A phenylalanine on one of the target's helices, with an isoleucine beside it, gave this site a distinctly hydrophobic character, continued by the aromatic residues of nearby strands. The target was a tail fiber assembly protein from Enterobacteriaceae, possibly a single domain of it, and the binder was a 120-residue nanobody, numbered sequentially along its chain.

Target sequence: MNYWFSPKNNAFYPVALKESYEAAGSLPDDIIDVSDDIFIEFSGTPPEGKTRSVGADSMPCWEDLPVESLSKEELKAQARRLRDYLLKPLIK

Starting nanobody: QVQLQESGGGLVQAGGSLRLSCAASGSIGRIYRSDWDRQAPGKQRELVATIHPNGSIHYADSVKGRFTISRDNAKNTVYLQMNSLKPEDTAVYYCNAHVPGPGGALDAYWGQGTQVTVSS

In silico complex, binder last:
């Protein structure tokens, strides 16, 4: 596993930086291992009208934002970015 | 503190080339995801290119075959090589990069933008 997720911080931590985190004392005590697919999906640009939140299973999830917190242009931009993200080829 | 600095913009004739750079400083880690966006006067901001943490790449249809995004982890820099430039490519280009912030968590940062002007 290449990434950790902290439910309390709603944040991702690269495992490759473990020694740096240990030296600084900056690694949260609630980290969990997450797959690369989870990391790529939930560390990127949220889908239109969504924000990353923490689900009941302590995993990242998408939750709705209030519509009035986003302009029409922001909503359109987010939808285009999500569509472009989902259409890229898989790398194996 | 983490900072992103774009550079490499300027004035170029149609058919010419420019290379944009987006350098991250002040992070304990490397760039994971990065995007280049652009915004022309009076137009909406649009995504141009993405490089994902695993190295996979996506381009907007309008730039495919002409633009190349790349990342140099040793320099903490993302590049956008822009070839066969057209007047339609005239815009302010913005870099977004996901790097570890001061607390160590991955976070997103934005540059202030660099102007690209393509004359006919």
């Amino acid at each position: 596993m290449n990434y950790w997720f902290s439910p309390k911080n709603n944040a991702f931590y690269p495992v490759a930086l473990k020694e740096s985190y240990e030296a600084a004392g900056s690694l949260p005590d609630d980290i969990i291992d997450v797959s690369d697919d989870i990391f790529i999906e939930f560390s990127g640009t949220p889908p239109e009208g969504k924000t990353r939140s923490v689900g009941a299973d302590s995993m990242p999830c998408w939750e709705d934002l209030p519509v009035e917190s986003l302009s029409k242009e922001e909503l359109k931009a987010q939808a285009r970015r999500l569509r472009d993200y989902l259409l890229k080829p898989l790398i194996k | 503190q983490v900072q992103l600095q774009e550079s490499g913009g300027g004035l170029v004739q149609a058919g010419g080339s420019l290379r944009l750079s987006c350098a991250a400083s002040g992070s304990i880690g490397r760039i994971y995801r990065s995007d280049w966006d652009r915004q022309a006067p009076g137009k909406q901001r649009e995504l141009v290119a993405t490089i994902h943490p695993n190295g996979s790449i996506h381009y907007a249809d309008s730039v495919k075959g002409r633009f190349t995004i790349s990342r140099d982890n040793a320099k903490n820099t993302v590049y956008l090589q822009m070839n066969s430039l057209k007047p339609e490519d005239t815009a302010v280009y913005y870099c977004n990069a996901h790097v570890p912030g001061p607390g160590g968590a991955l976070d997103a940062y934005w540059g202030q933008g660099t102007q690209v002007t393509v004359s006919s």

All structures and effects on binding described here came from computation, not from measurement. Each trial was compared with the baseline, the best design up to that point. Mutations always refer to the nanobody.

## Trial 1

I28L, R33K and D35F altered CDR1, and A105N altered CDR3. I28, R33 and A105 had rested on target L17, G44 and Y13, respectively, while D35 had no stable partner. The set was predicted to be severely damaging. No reliable binding arrangement emerged, so no single mutation could be blamed.

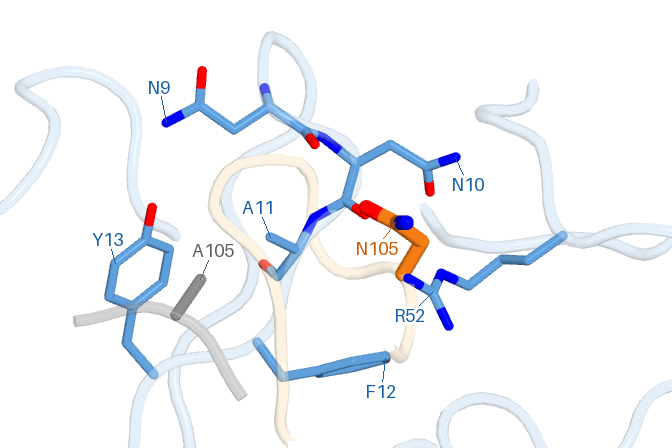
A105N near target A11, F12 and Y13, with the old side chain gray, the new one orange and target residues blue. Here and below, any dashes link polar atoms that lie close in one sampled model; the text goes by what most predictions agree on, which may be fewer bonds.

## Trial 2

Y32R replaced a CDR1 ring lying against target Y3 and P14. It came with G55P, at a CDR2 position without steady contact, and G104E, where the CDR3 backbone hydrogen-bonded to target Y21. These were computed to be highly unfavorable. The complex could not be modelled with confidence; charge beside nonpolar surfaces may have contributed.

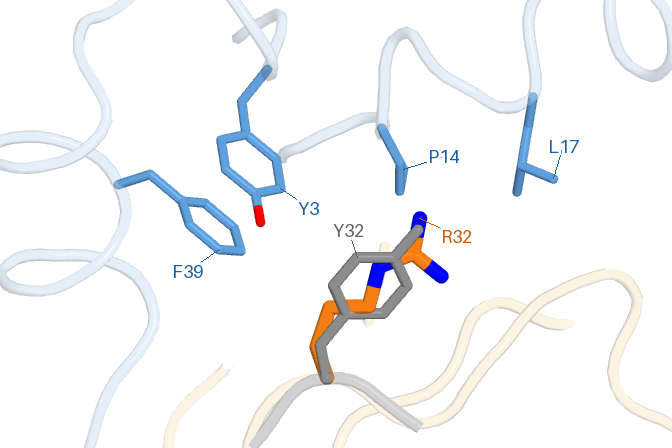
Y32R with target Y3, P14, L17 and F39.

## Trial 3

S56I, N96L, G103V and G104L added hydrophobic bulk. S56 had touched target I91, N96 nothing consistently, and G103 had grazed target Y13 and S26 next to the G104 hydrogen bond. The mutations were expected to hurt greatly. Placement became uncertain, perhaps because losing both glycines restricted CDR3.

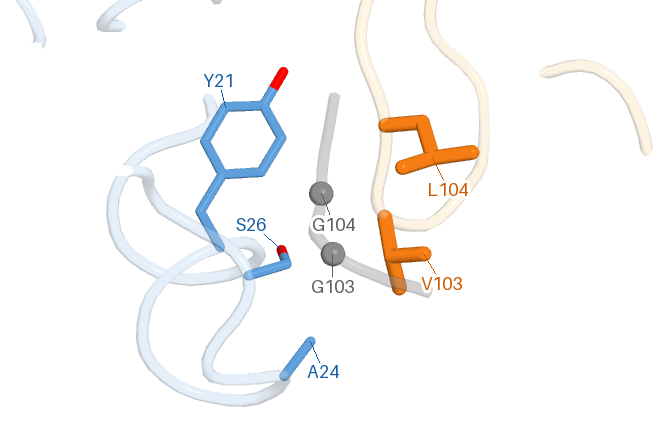
G104L and G103V with target Y21, A24 and S26.

## Trial 4

R33G, H98F and A105M changed the residues that met target G44, the backbone of target S43 (through a hydrogen bond) and target Y13. Together they were predicted to destabilize the complex markedly. With no dependable model, the cause remained open.

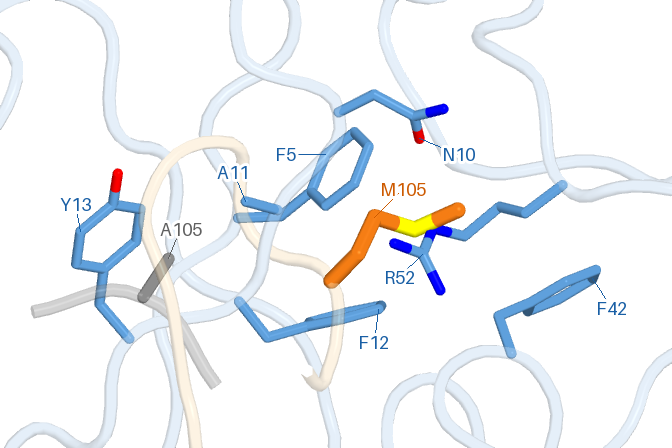
A105M with target residues including A11, F12 and Y13.

## Trial 5

G103N, G104N and A105Y enlarged three consecutive CDR3 residues lying along target Y13, Y21 and S26. The prediction was strongly deleterious. The nanobody found no convincing position, suggesting that this stretch could not accept so much bulk at once.

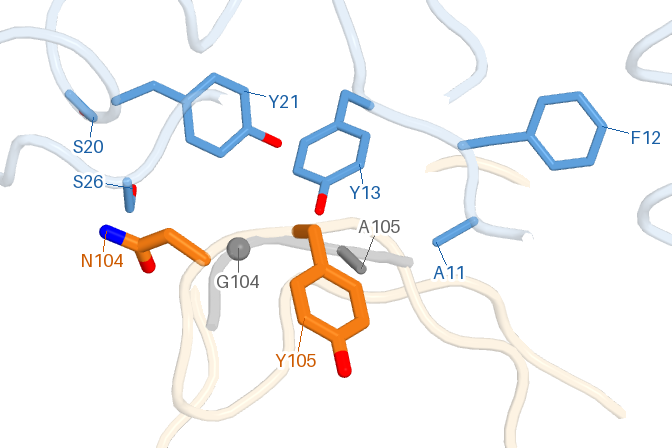
A105Y and G104N with target residues including Y13, Y21 and S26.

## Trial 6

I28R, R33K and S56R placed basic side chains at positions that had contacted target L17, G44 and I91. This was computed to be very unfavorable. The nanobody shifted, K33 hydrogen-bonded to the target I40 backbone and binder L106 reached target Y3, but neither new arginine found a steady partner. Losing two contacts with nonpolar residues may have outweighed the gains.

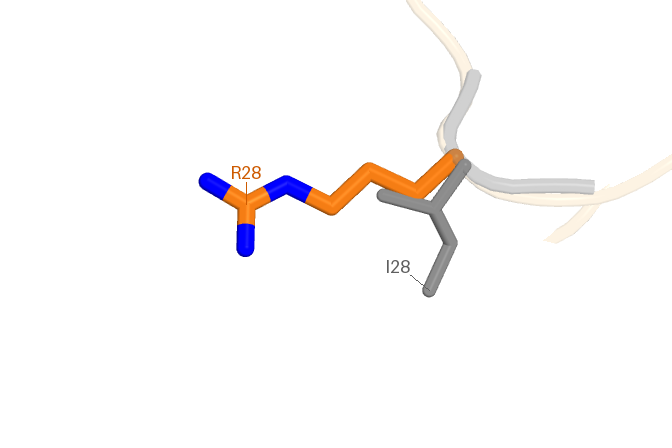
I28R, with no target residue near enough to be drawn.

## Trial 7

R33Y and P53K changed residues resting on target G44 and on target F39 and I40, while G104E and A105R put charges by target Y21 and Y13. The combination was expected to hurt badly. No trustworthy structure was available to separate the four effects.

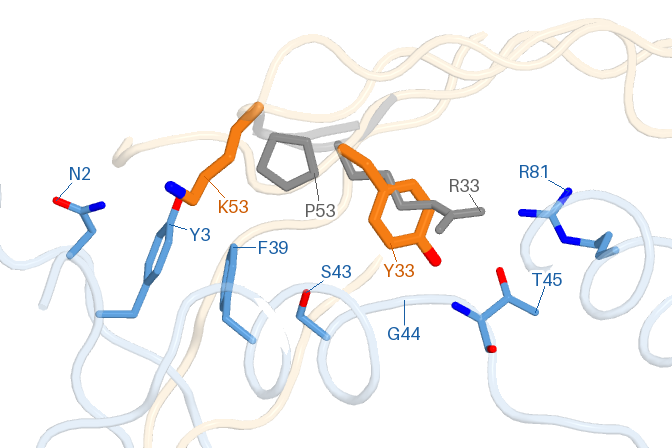
R33Y and P53K with target residues including F39, S43 and G44.

## Trial 8

I28F, Y32H, P53N and G103R were combined. I28 had contacted target L17, Y32 target Y3 and P14, and P53 target F39 and I40; G103 had brushed target Y13 and S26. The variant was predicted to be damaging.

In the shifted complex, H32 hydrogen-bonded to target Y3 and added target F39 to its contacts. Binder R33 bonded to target S43 and the I40 backbone, and binder H52 met target I40. F28 and N53 lacked steady partners, and R103 remained marginal. These mixed changes did not clearly explain the decline.

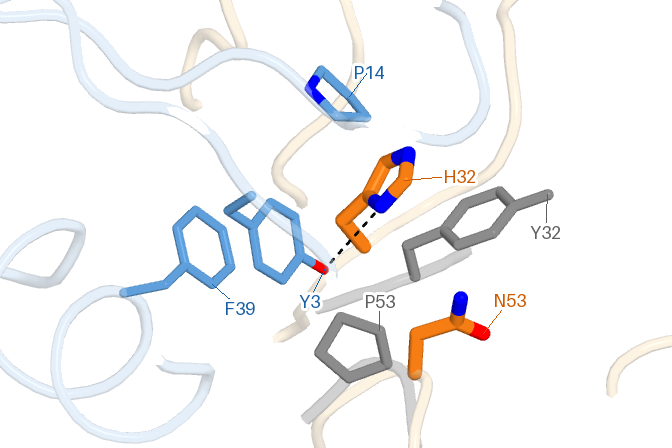
Y32H and P53N with target Y3, P14 and F39.

## Trial 9

I28F and P100S changed two neighbors of target L17, and Y32L removed the ring on target Y3 and P14. L106Y enlarged a CDR3 leucine that lay on target P14 and F39 and shared a backbone hydrogen bond with target F12. The set was predicted to be highly deleterious. No credible complex resulted; crowding at position 106 was one possibility.

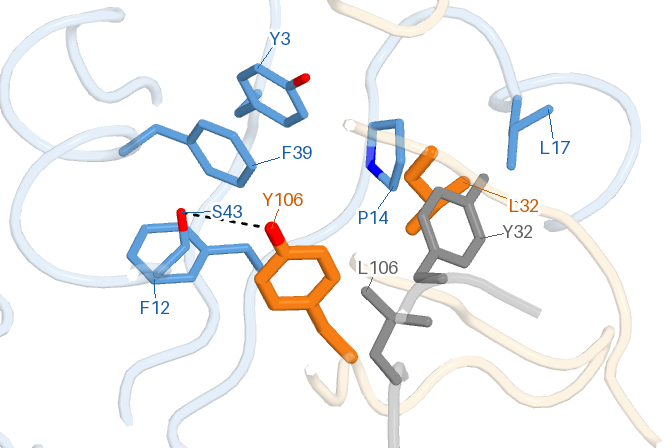
L106Y and Y32L with target residues including Y3, F12, P14 and F39.

## Trial 10

Y32F removed the hydroxyl from the ring on target Y3 and P14, H98L replaced the histidine bonded to the target S43 backbone, and D107E lengthened a residue with no stable contact. These mutations were predicted to be advantageous, and all three entered the baseline.

The nanobody moved, with F32 keeping both partners, L98 resting against target S43 and E107 still unengaged. Less polar side chains may have been easier to bury here, although no mutation was tested alone.

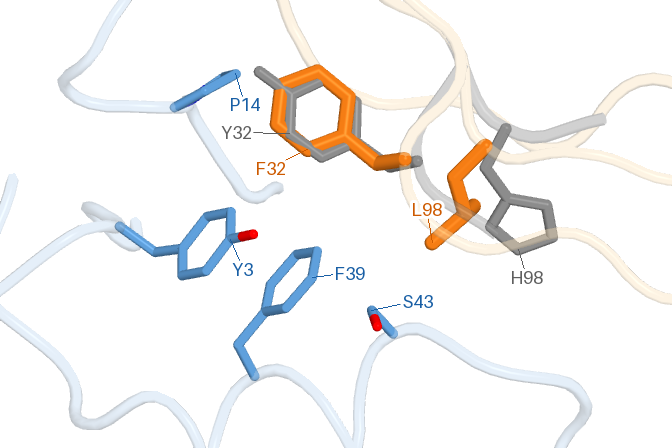
Y32F and H98L with target Y3, P14, F39 and S43.

## Trial 11

H58Y changed a CDR2 residue that had no consistent partner. It was predicted to be neutral and was not retained. After a shift, Y58 lay against target D84 and K88, binder D35 and D37 formed salt bridges with target R81, and binder L47 met target Y85. These extra contacts near the target's C-terminus brought no computed benefit.

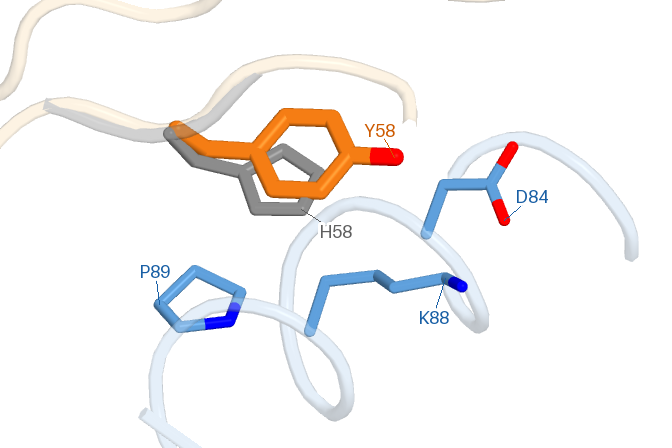
H58Y with target D84, K88 and P89.

## Trial 12

F32V shrank the residue on target Y3 and P14, while H52I and N54I replaced CDR2 residues that only skimmed target I40. The trio was predicted to be tolerated, leaving the baseline unchanged.

In the repositioned nanobody, V32 touched target P14 and F39, I52 target F39 and I40, and I54 target N2. Binder R33 bonded to target S43 and the I40 backbone, and binder H58 reached target I40, but binder I28 left target L17. Gains on the helix may have offset the losses.

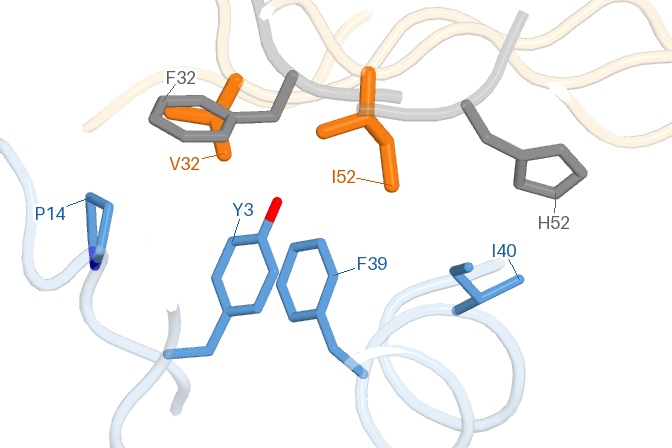
F32V and H52I with target Y3, P14, F39 and I40.

## Trial 13

A105P alone replaced the alanine against target Y13. It was computed to be unfavorable. The nanobody shifted, and proline kept that contact while adding target A11, so lost packing was not the explanation. Its rigid ring may have strained the backbone beside binder L106.

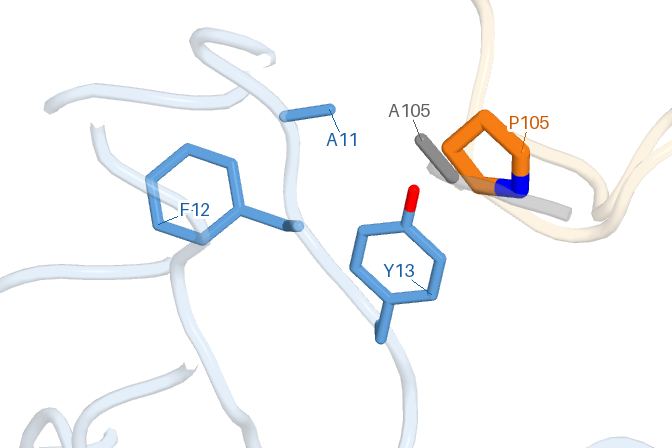
A105P with target A11, F12 and Y13.

## Trial 14

P53E exchanged a CDR2 proline, by then resting only on target F39, for a glutamate. It was predicted to stabilize the complex and was carried forward.

E53 made no steady contact itself. Instead, the nanobody resettled: binder R33 hydrogen-bonded to target S43 and the I40 backbone, and binder F32 took up target L17 as binder I28 lost it. The benefit was probably indirect. Removing proline was no guarantee, since lysine and asparagine here had belonged to poorer combinations.

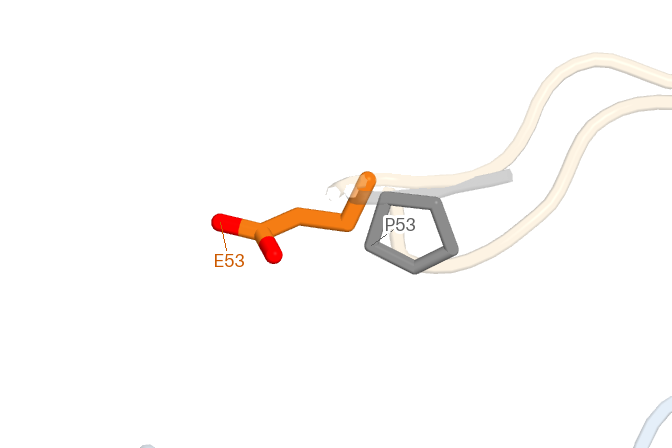
P53E, with no target residue within drawing distance.

## Trial 15

D35L and N96S changed residues at the fringe of target T45, with D35 also near target G44. G104F altered the glycine bonded to target Y21, and L106F the leucine now nestled among target Y3, F12, P14 and F39. The set was expected to hurt severely. No reliable complex was obtained, as with the earlier variant carrying a ring at position 106.

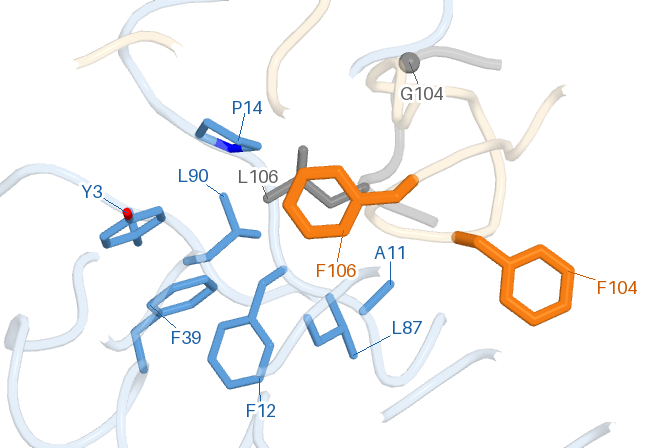
L106F and G104F with target residues including Y3, F12, P14 and F39.

## Trial 16

G104F was next tested alone, at the glycine whose backbone bonded to target Y21. It was predicted to be deleterious. F104 kept that bond and lay against target S20, Y21 and A24, while binder G103 bonded through its backbone to target S26. However, the nanobody shifted and binder L106 lost target Y3. A side chain here may have displaced the loop, consistent with the poor predictions for every variant lacking this glycine.

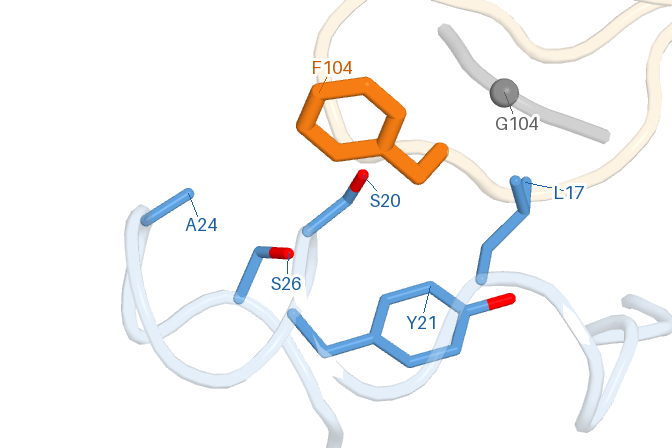
G104F with target L17, S20, Y21, A24 and S26.

## Trial 17

R30F and G103L changed residues lightly touching target A16 and L17, and target Y13 and S26, respectively. P100S replaced the proline on target L17, and L106I reshaped the leucine among target Y3, F12, P14 and F39. The combination was computed to be strongly unfavorable.

I106 preserved the leucine's contacts and L103 reached target S20 and A24, but F30 had no steady partner and S100 only grazed target P14 and L17. As the nanobody moved, binder F32 left target L17, and binder R33 and D37 lost hydrogen bonds to target S43 and T45, respectively. Uncovering target L17 may have been part of the cost.

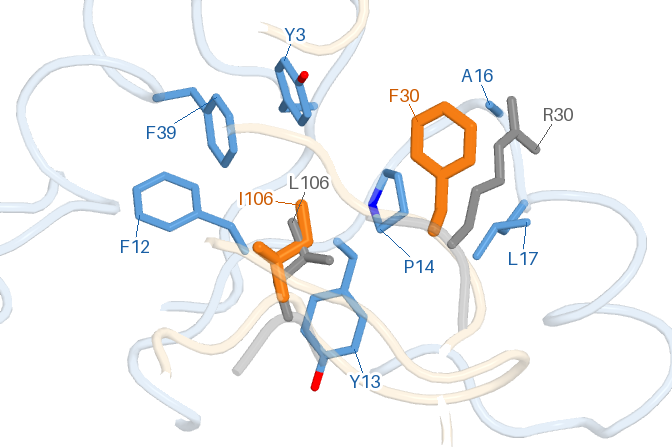
L106I and R30F with target residues including F12, P14, L17 and F39.

## Trial 18

H52L replaced a histidine resting on target I40. R30S, N54S and G103S put serines at positions that had, respectively, brushed target A16 and L17, lacked a partner, and skimmed target Y13 and S26. The four were predicted to be beneficial and were kept.

After a shift, L52 covered target F39 and I40, and binder R33 lay against both while adding a hydrogen bond to the F39 backbone. S30 and S54 had no steady contacts, and S103 stayed peripheral. Closer packing on the helix was a plausible cause, though the mutations were not separated.

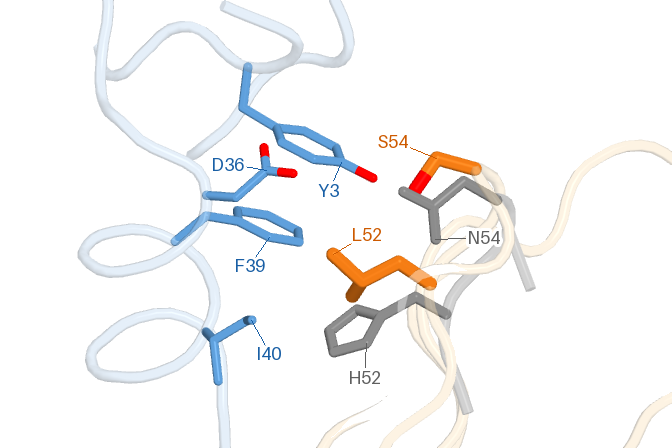
H52L and N54S with target Y3, D36, F39 and I40.

## What the target wants

The best design came from trial 18 and carried R30S, Y32F, H52L, P53E, N54S, H98L, G103S and D107E. Its interface was modelled with confidence, and it was predicted to bind far better than the start.

Final nanobody: QVQLQESGGGLVQAGGSLRLSCAASGSIGSIFRSDWDRQAPGKQRELVATILESGSIHYADSVKGRFTISRDNAKNTVYLQMNSLKPEDTAVYYCNALVPGPSGALEAYWGQGTQVTVSS

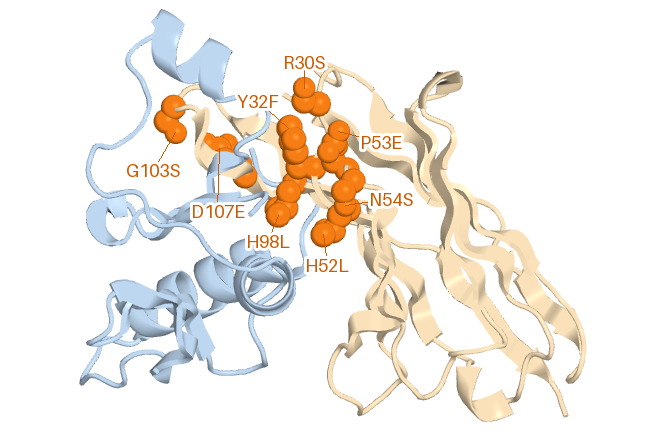
The whole final complex, with the target pale blue, the nanobody pale orange and side chains differing from the start as orange spheres.

The predictions favored nonpolar cover for the surface around target F39. Binder F32 lay on target Y3, P14 and L17, L52 on target F39 and I40, and L98 on target F39 and S43. Binder L106 filled the space among target Y3, F12, P14 and F39 and paired with the F12 backbone. Binder R33 supplied the polar anchor, bonding to target S43 and the F39 and I40 backbones, while framework Q44 touched target E48.

In CDR3, the predictions favored keeping proline at 100 against target L17, glycine at 104 by target Y21 and alanine at 105 on target Y13. Outside the direct contacts, they favored glutamate over proline at 53. They argued against F104 and P105, each tested alone, and less directly against rings at 106, bulk at 103 and replacement of R33. Additional contacts did not by themselves improve predicted binding.